# An antibody Fv against a FeoA-like domain

The starting design was a 223-residue antibody Fv set against a ferrous iron transporter FeoA-like domain-containing protein from Bacillota. All structures and binding effects described here were computed predictions, not measurements.

Target sequence: MKASEMREGQRAIIQHIEMSKTDKKRLFYLGIYEGGVLTMLQKAPMKDPILYFAQGNQLILRKKDAQNIQVEVI

Starting design: VH: QVQLQESGPGLVKPSETLSLTCTVSGFSISDYLVHWVRQAPGKGLEWLGVIFPKGITSYNTPFTSRLTISVDTSKNQFSLKLSSVTAADTAVYYCARADEIYFDHWGQGTLVTVSS VL: EIVLTQSPDFQSVTPKEKVTITCRASQSVSDELHWYQQKPDQSPKLLIKHATTLESGIPSRFSGSGSGTDFTLTINSLEAEDAATYYCQQSFILSWTFGQGTKLEIK

Computed backbone of the complex, before any changes:
């Protein structure tokens, strides 16, 4: 499933990130990387952007970017 | 007519809590996020924080221990509390509506002065 | 934290000239860079969203360009009412940040 499809409170393992090398490197320093754990906290009222938690940090992703992150719910 | 209006006391004593209200109209608060931003006199804009629909907040790091943002959906109101204020907290305080991640409407701002 | 550095801090300009303001991000923000105008004693007003998209109701003499780390706001044929302070803002990660501002004055 994609990170954009996660439900509130779900935790998942990041399987694959289909983004540019620059964006992947930046996400890595924020705690988003293949094999890492991602938690979906809440969506904005129009379901974009989406608030996540990874590696002790809150972060906000646009829905279009979250669609490029494949996850497996645990 | 999208409108945001800040209100609260204009003068707050050092070490006390600054408390502001943002009343909104012309849009559904279920459709947009409202953020708080401030501007010290003669200085630039500083993002403070945002509240998501079910009450999870995200705050700018320097403010995490002092800032509380809340919403009362029945009154179309957002609230900001900043504890233990000093003169450095003197600023114009804005609430701003985000269309996703940029601020398309702003309140008129309210000046809060921190002084003995 | 992503720092946005604007240039210049201040510029005195003549009406009808082309004005260019830059914003440099300390890290890539992709296209999540937005521009605001703030006139004296007024609230900020959104001009440009997503680096290049003009907000509805904003005059076409304003345009934005750039991606990644280097962004530009351009005012073609400056008008007297454009005297204001301009801010860039990024929104790609944990917190929103603003540039320090660029003040334009009319000669």
């Amino acid at each position: 499933m994609k990170a954009s499809e996660m439900r509130e409170g779900q935790r998942a393992i990041i399987q694959h990130i289909e983004m540019s090398k620059t964006d992947k490197k930046r996400l890595f320093y924020l705690g988003i990387y293949e094999g890492g754990v991602l938690t979906m906290l809440q969506k904005a009222p129009m379901k974009d952007p989406i608030l996540y938690f990874a590696q002790g940090n809150q972060l906000i992703l646009r829905k279009k970017d979250a669609q490029n992150i494949q996850v497996e719910v645990i | 007519q999208v409108q945001l209006q800040e209100s609260g006391p204009g003068l707050v004593k050092p070490s006390e809590t600054l408390s502001l209200t943002c009343t909104v109209s012309g849009f559904s608060i279920s459709d947009y996020l409202v953020h708080w931003v401030r501007q010290a006199p003669g200085k630039g804009l500083e993002w403070l924080g945002v509240i998501f629909p079910k009450g999870i907040t995200s705050y700018n790091t320097p403010f995490t221990s002092r800032l509380t943002i809340s919403v009362d959906t029945s009154k179309n109101q957002f609230s900001l509390k900043l504890s233990s204020v000093t003169a450095a907290d003197t600023a114009v305080y804005y609430c701003a509506r985000a269309d996703e991640i940029y601020f398309d409407h702003w309140g008129q701002g309210t000046l809060v002065t921190v002084s003995s | 934290e992503i720092v946005l550095t604007q240039s210049p801090d201040f510029q005195s300009v003549t009406p009808k000239e082309k004005v260019t303001i830059t914003c440099r991000a300390s890290q890539s923000v992709s296209d999540e860079l937005h521009w605001y105008q703030q006139k004296p004693d007024q609230s900020p007003k959104l001009l440009i969203k997503h680096a290049t998209t003009l907000e509805s109701g904003i005059p076409s003499r304003f345009s934005g360009s750039g991606s990644g780390t280097d962004f530009t706001l351009t005012i073609n044929s400056l008008e007297a009412e454009d005297a204001a302070t301009y801010y860039c803002q990024q929104s790609f990660i944990l917190s929103w940040t603003f540039g320090q501002g660029t003040k334009l004055e009319i000669k």

The prefixes H: and L: mark the binder's heavy and light chains, and unprefixed residues belong to the target. Numbering is sequential along each chain.

CDR-H2 lay across the target's strands and an adjoining loop. H:Phe52 packed against Gln42, Lys43, Ala44, Leu51 and Ile60, and H:Ile56 against Leu41, Gln42 and Leu51. H:Lys54 formed a salt bridge with Glu8 and a backbone hydrogen bond with Gln42, while H:Pro53 and, from CDR-H1, H:Leu33 met Pro45. The loop residue Arg62 was held by salt bridges from H:Glu100 and L:Glu32 and by packing from H:Ile101. In CDR-L3, L:Phe92 rested on the helical Arg26 and L:Ile93 on Leu30.

1. H:D31E with H:T57I was flagged as a possibly neutral change for predicted affinity. In CDR-H1, the longer acid only grazed Pro45 and Met46, as aspartate had. In CDR-H2, H:Ile57 made a backbone hydrogen bond to Gln58, which threonine had merely brushed, but this brought no evident benefit. The starting design remained the baseline.

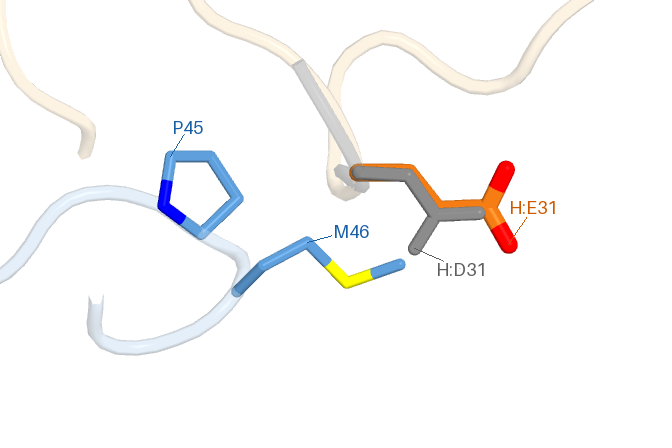
H:D31E beside Pro45 and Met46, with the old side chain in gray, the new one in orange and target residues in blue. The close-ups each come from a single predicted structure, whose polar contacts are dashed; the text goes by what most predictions agree on, which may be fewer bonds.

2. Judged against the baseline, H:E100D with L:I93Q diminished predicted binding and was dropped. H:Glu100, in CDR-H3, had bridged to Arg62 while lying against the like-charged Asp48, and L:Ile93 had given Leu30 a nonpolar partner. The variant could not be placed reliably on the target, so a shortened reach toward Arg62 or a poorer match to Leu30 remained conjecture.

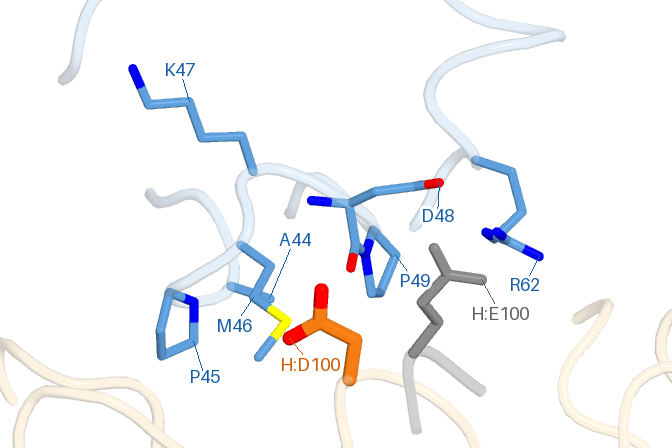
H:E100D with the target loop from Ala44 to Pro49, and Arg62.

3. The H:S30A mutant was expected to bind about as the baseline did, and was not kept. The CDR-H1 serine had made only glancing contact with Pro45, which suggested that its hydroxyl contributed little. The mutant's binding geometry was too uncertain to show what alanine did there.

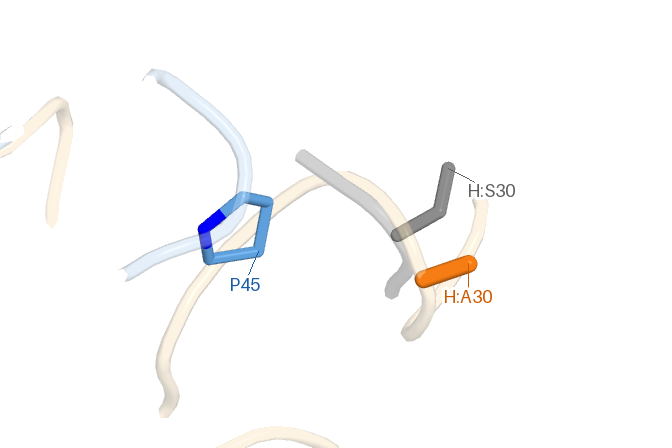
H:S30A next to the target's Pro45.

4. H:F52W with H:P53N was flagged for a possible large gain in predicted affinity. Tryptophan lay against Gln42, Lys43, Ala44, Leu51 and Ile60, just as phenylalanine had, and asparagine took over proline's contact with Pro45. The unchanged partners did not explain the gain. The broader indole may have covered this patch more fully, or removing proline may have let CDR-H2 settle differently. Both mutations entered the baseline.

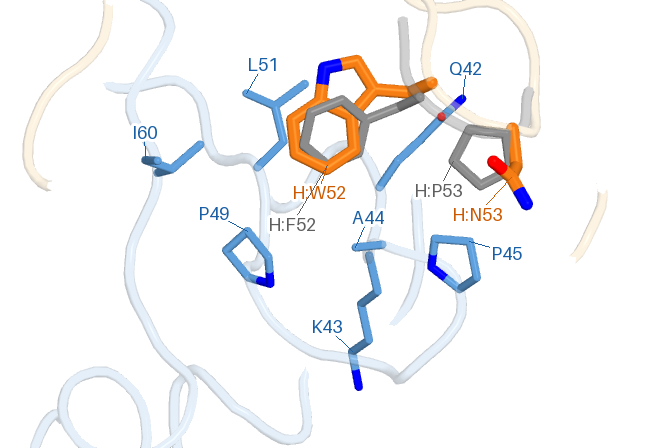
H:F52W and H:P53N among Gln42, Lys43, Ala44, Pro45, Pro49, Leu51 and Ile60.

5. Compared with the new baseline, H:S30A with L:I93N conferred no appreciable change in predicted binding. Alanine skimmed Pro45 as serine had, and asparagine kept only a trace of the packing between L:Ile93 and Leu30. That nonpolar contact therefore seemed dispensable in this setting. Neither mutation was retained.

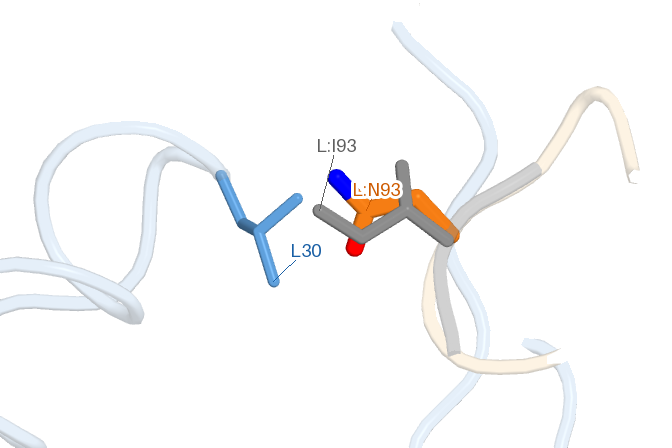
L:I93N next to the target's Leu30.

6. The mutant carrying H:D99Y and L:E32D was expected to bind more avidly than the baseline, and replaced it. In CDR-H3, an aspartate with no lasting target contact became a tyrosine that packed against Met46. In CDR-L1, the shorter acid gave up packing against Arg62 but preserved the salt bridge. H:Tyr32 also came onto Met46, and L:Asp31 paired with Lys64. Aromatic rings suit methionine, and the added charge pair may have helped, but the two mutations were not tested separately.

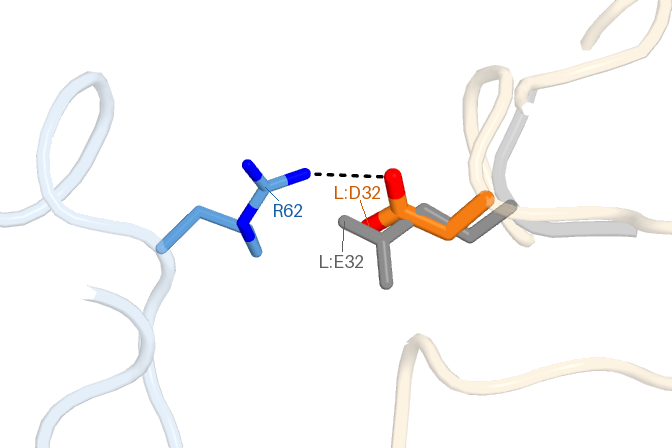
L:E32D beside the target's Arg62.

7. H:S58G with L:F92Y was flagged for a possible large loss of predicted affinity and was set aside. Glycine removed the hydrogen bond from H:Ser58, in CDR-H2, to Gln58. Tyrosine stayed on Arg26, extended its packing to Asp65 and hydrogen-bonded to both, while L:Ser30 gained a bond to Lys64. However, the backbone bond from H:Thr57 to Gln58 and the bridge from H:Glu100 to Arg62 disappeared. The new polar contacts apparently failed to repay those lost.

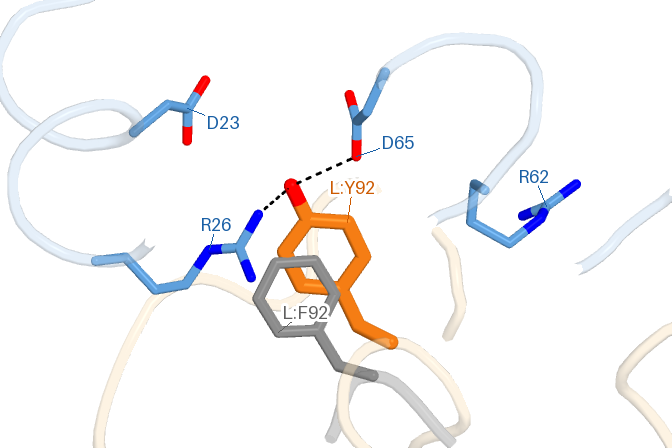
L:F92Y with Asp23, Arg26, Arg62 and Asp65.

8. Judged against the baseline, H:S58V with L:D32K greatly diminished predicted binding. Valine exchanged the hydrogen bond to Gln58 for packing against Leu51. Lysine found a salt bridge with Asp65, but it lay against Arg62, putting a positive charge where an acid had paired with the arginine. Either change could have been costly, and extra packing by H:Trp52 against Pro49 and Ile50 did not rescue the variant. The baseline stood.

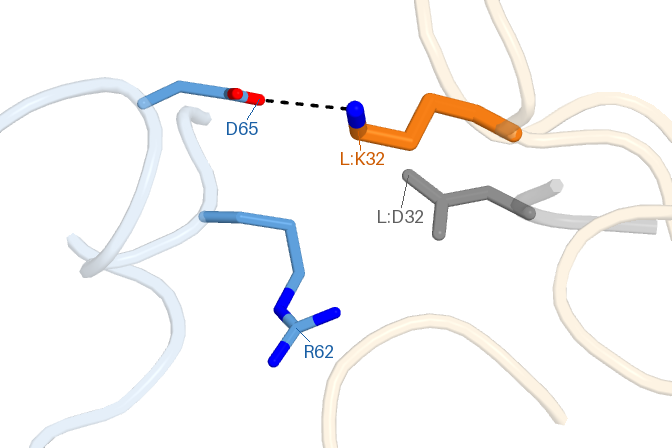
L:D32K with Arg62 and Asp65.

9. The mutant combining H:D31V and H:Y32V was expected to bind less avidly than the baseline and was discarded. H:Val31 stayed at the fringe of Pro45 and Met46, like the aspartate before it. H:Val32 lost the tyrosine's packing against Met46 and only grazed Pro45. Removal of the ring was the likelier cause, since a short branched side chain could not span the same distance.

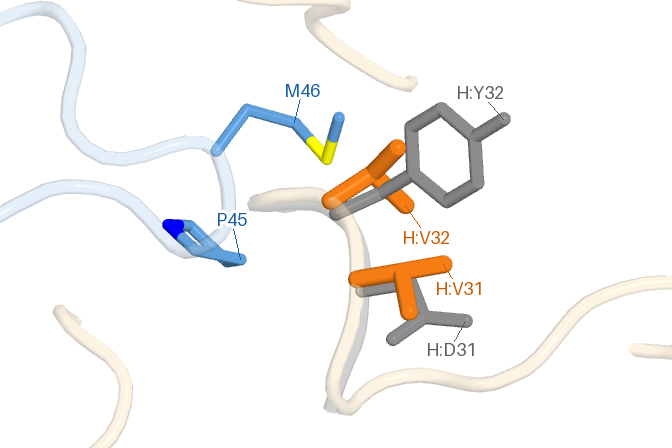
H:D31V and H:Y32V near Pro45 and Met46.

10. H:D31L with L:W96F was flagged for a possible loss of predicted affinity and was not adopted. Leucine engaged Pro45 and Met46 no more than aspartate had. In CDR-L3, L:Trp96 had packed against Ile60, which the smaller phenylalanine scarcely reached. L:Leu94 also shifted from Ile60 to Leu30, H:Tyr32 left Met46, and L:Asp32 came near the like-charged Asp65. Thinner cover over Ile60 was one plausible cost among several.

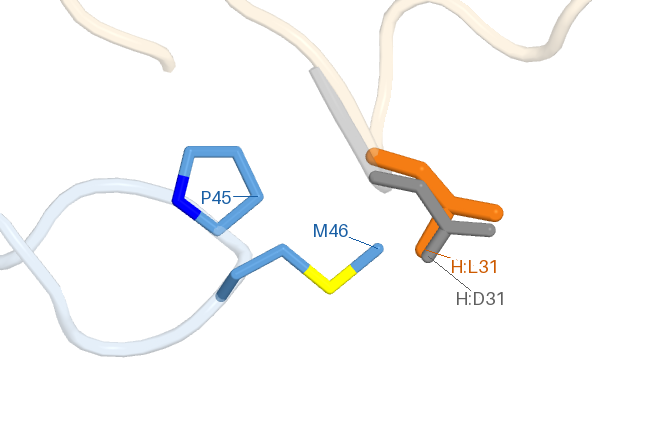
H:D31L near Pro45 and Met46.

11. Relative to the baseline, H:S30Q with H:I101Q conferred much weaker predicted binding, and both were dropped. H:Gln30 remained marginal to Pro45. In CDR-H3, H:Gln101 kept isoleucine's partners, Pro49 and Arg62, but offered them a polar amide in place of hydrocarbon. Arg62 lost its bridge to H:Glu100 and gained one to L:Asp31. The result suggested that this site preferred a nonpolar side chain, although that mutation was not tested alone.

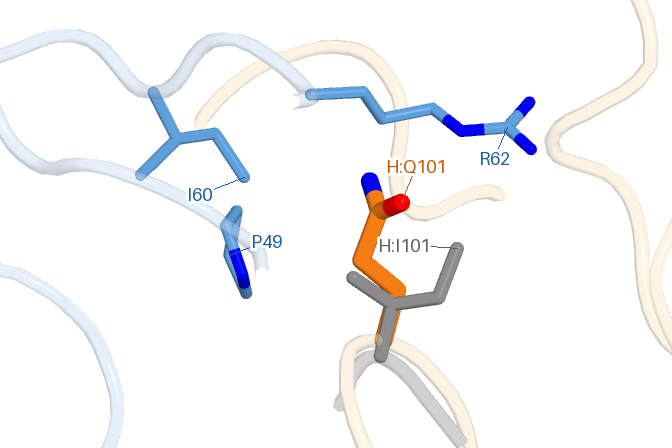
H:I101Q with Pro49, Ile60 and Arg62.

12. The L:F92L mutant was expected to bind more avidly than the baseline. Leucine packed against Arg26 as phenylalanine had, so the contacts offered no clear explanation. A smaller aliphatic group may have fitted more comfortably along the arginine's hydrocarbon stem. The improvement belonged to this single mutation, which joined the baseline.

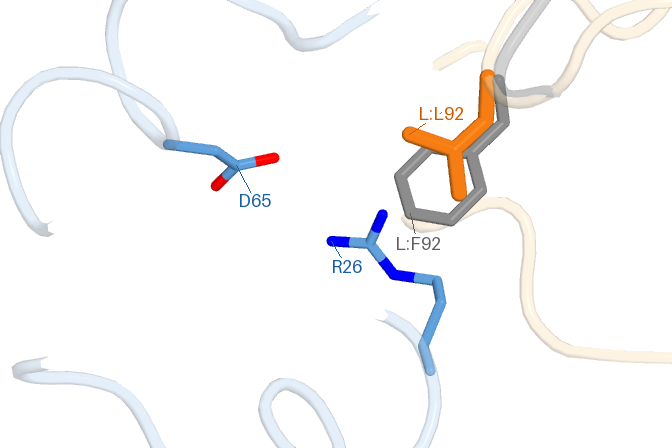
L:F92L with Arg26 and Asp65.

13. L:D32W was flagged for a possible loss of predicted affinity and was not kept. The indole spread over Asp48, Pro49 and Arg62 but could not replace aspartate's salt bridge to the arginine. H:Ile101 also lost its packing against Arg62, and L:Asp31 its bridge to Lys64. Together with the lysine variant, this suggested that negative charge mattered more here than a broad contact surface.

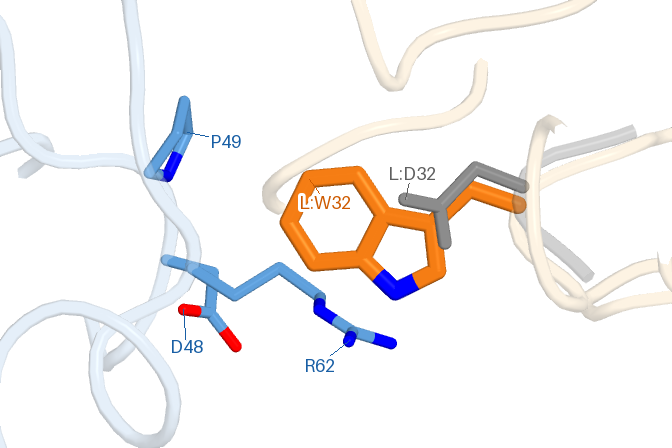
L:D32W with Asp48, Pro49 and Arg62.

14. Judged against the baseline, L:S30T left predicted binding essentially unchanged. The CDR-L1 serine had lightly touched Lys64, and threonine made no persistent contact with the target. This peripheral position appeared to tolerate the added methyl group without profiting from it, and serine was retained.

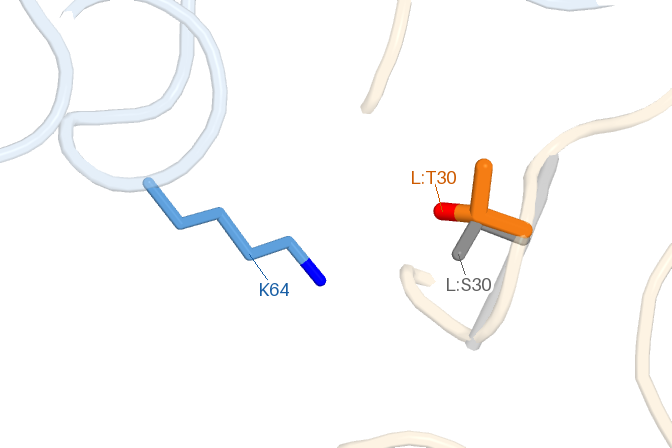
L:S30T with the target's Lys64.

15. The mutant bearing H:W52F and H:I56L was expected to bind far less avidly than the baseline and was discarded. Phenylalanine kept most of tryptophan's partners but no longer reached Ile60, while leucine met Leu41, Gln42 and Leu51 as isoleucine had. The backbone hydrogen bonds from H:Lys54 to Gln42 and from H:Thr57 to Gln58 both vanished. Two conservative mutations had apparently disturbed the seating of CDR-H2 on the strands.

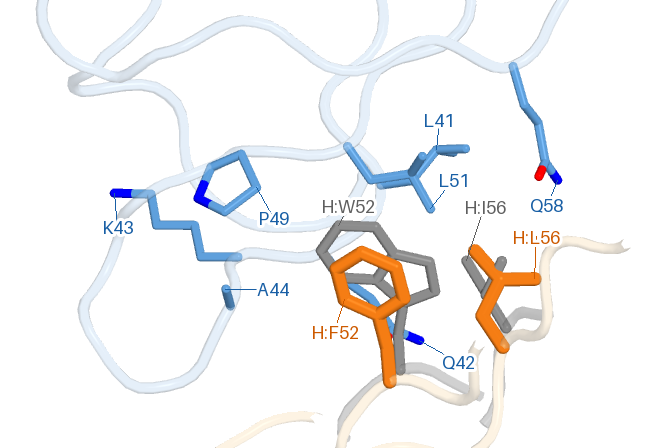
H:W52F and H:I56L among Leu41, Gln42, Lys43, Ala44, Pro49, Leu51 and Gln58.

16. H:W52F with H:N53S was flagged for a possible steep fall in predicted affinity, and the baseline stood. H:Trp52 had spanned the patch from Gln42 to Ile60, while H:Asn53 had packed against Pro45 and made a backbone hydrogen bond to Gln42. No dependable geometry emerged for the variant. The return to phenylalanine, shared with the preceding variant, pointed toward the indole's importance without isolating it.

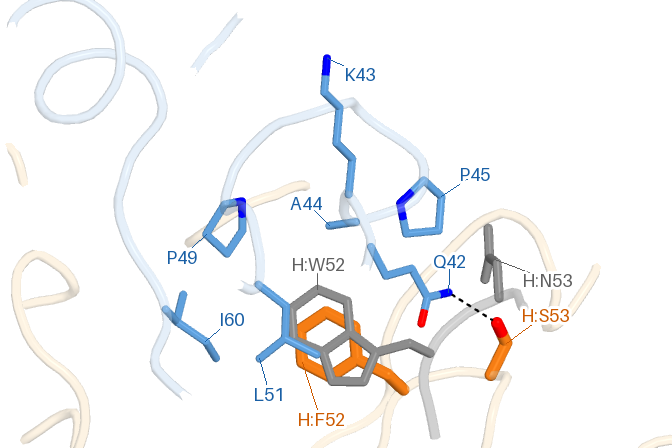
H:W52F and H:N53S among Gln42, Lys43, Ala44, Pro45, Pro49, Leu51 and Ile60.

17. Compared with the baseline, H:W52G with H:I101Y sharply diminished predicted binding and was dropped. Glycine removed the entire side chain that had lain across the strands, and tyrosine introduced a bulky ring where isoleucine had met Pro49 and Arg62. A cavity at one site and crowding at the other were plausible, but the modelled complex was too uncertain to show either.

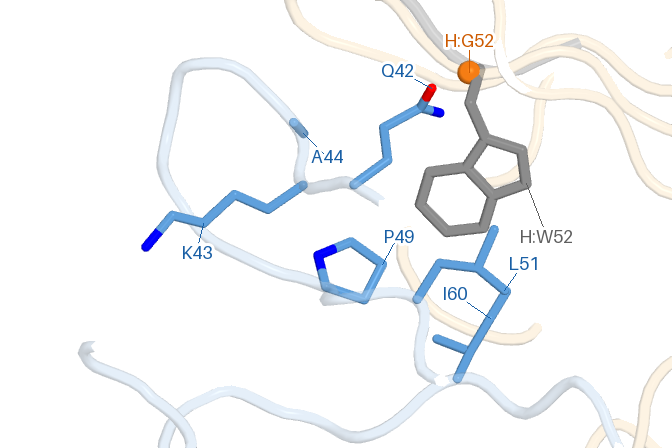
H:W52G with Gln42, Lys43, Ala44, Pro49, Leu51 and Ile60.

18. The L:S91W mutant was expected to bind far less avidly than the baseline and was not adopted. The CDR-L3 serine had hardly reached Ile60, whereas tryptophan packed against Ile60, Leu61 and Arg62. L:Asp32 gained a bridge to Lys64 and L:Ile93 met Leu30, while H:Glu100 lost its packing against Met46. These mostly added contacts did not explain the decline, though the indole may have been too large to fit without strain.

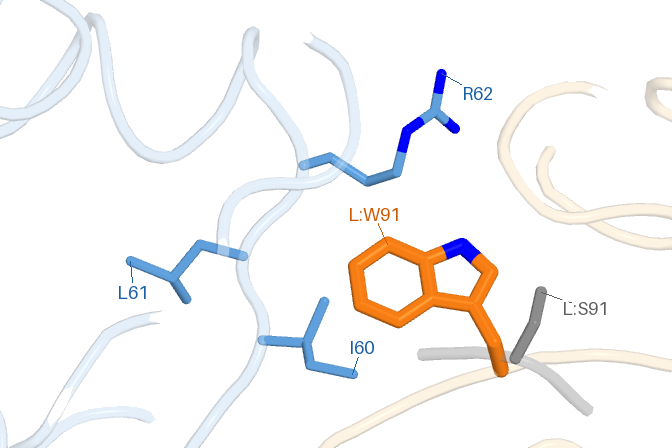
L:S91W with Ile60, Leu61 and Arg62.

The best design overall was variant 12, which carried H:F52W, H:P53N, H:D99Y, L:E32D and L:F92L. It was predicted to bind far better than the starting design, and its interface was modelled with confidence.

Final design: VH: QVQLQESGPGLVKPSETLSLTCTVSGFSISDYLVHWVRQAPGKGLEWLGVIWNKGITSYNTPFTSRLTISVDTSKNQFSLKLSSVTAADTAVYYCARAYEIYFDHWGQGTLVTVSS VL: EIVLTQSPDFQSVTPKEKVTITCRASQSVSDDLHWYQQKPDQSPKLLIKHATTLESGIPSRFSGSGSGTDFTLTINSLEAEDAATYYCQQSLILSWTFGQGTKLEIK

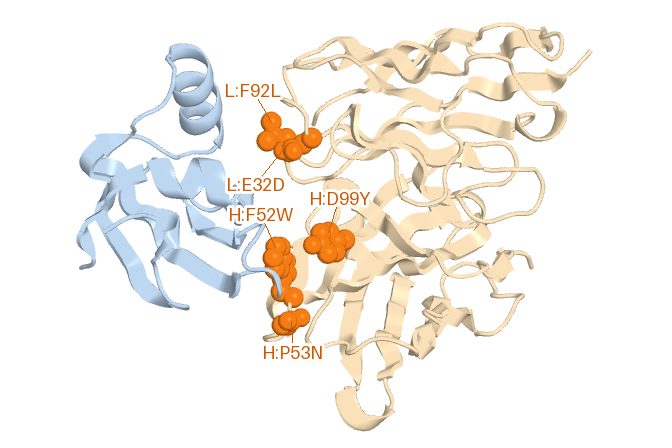
The final complex, with the target in pale blue, the binder in pale orange and side chains that differ from the start as orange spheres.

Above all, the predictions favored a well-seated CDR-H2 on the target's strands. H:Trp52 and H:Asn53 together brought the largest gain, and every variant that removed the tryptophan fared far worse, though always with a second mutation. Around them, H:Lys54 paired with Glu8, H:Leu33 and H:Ile56 supplied nonpolar packing, and H:Thr57 and H:Ser58 hydrogen-bonded to Gln58.

At Arg62 and Lys64, the predictions favored the acids L:Asp32 and L:Asp31, with aliphatic H:Ile101 against Pro49 and Arg62. They preferred L:Leu92 to phenylalanine on Arg26 and, less certainly, the large ring of L:Trp96 on Ile60. Aromatic H:Tyr32 and H:Tyr99 may also have helped, although their packing against Met46 was not among the final model's main contacts.

The changes to avoid were those that loosened the hydrogen bonds of CDR-H2, replaced L:Asp32 with a basic or bulky residue, put a large ring in place of L:Ser91 or, probably, made H:Ile101 polar. Variants altering the peripheral H:Ser30, H:Asp31 and L:Ser30 brought no predicted gain. Added contacts alone were a poor guide to predicted affinity, especially when they displaced an existing salt bridge or hydrogen bond.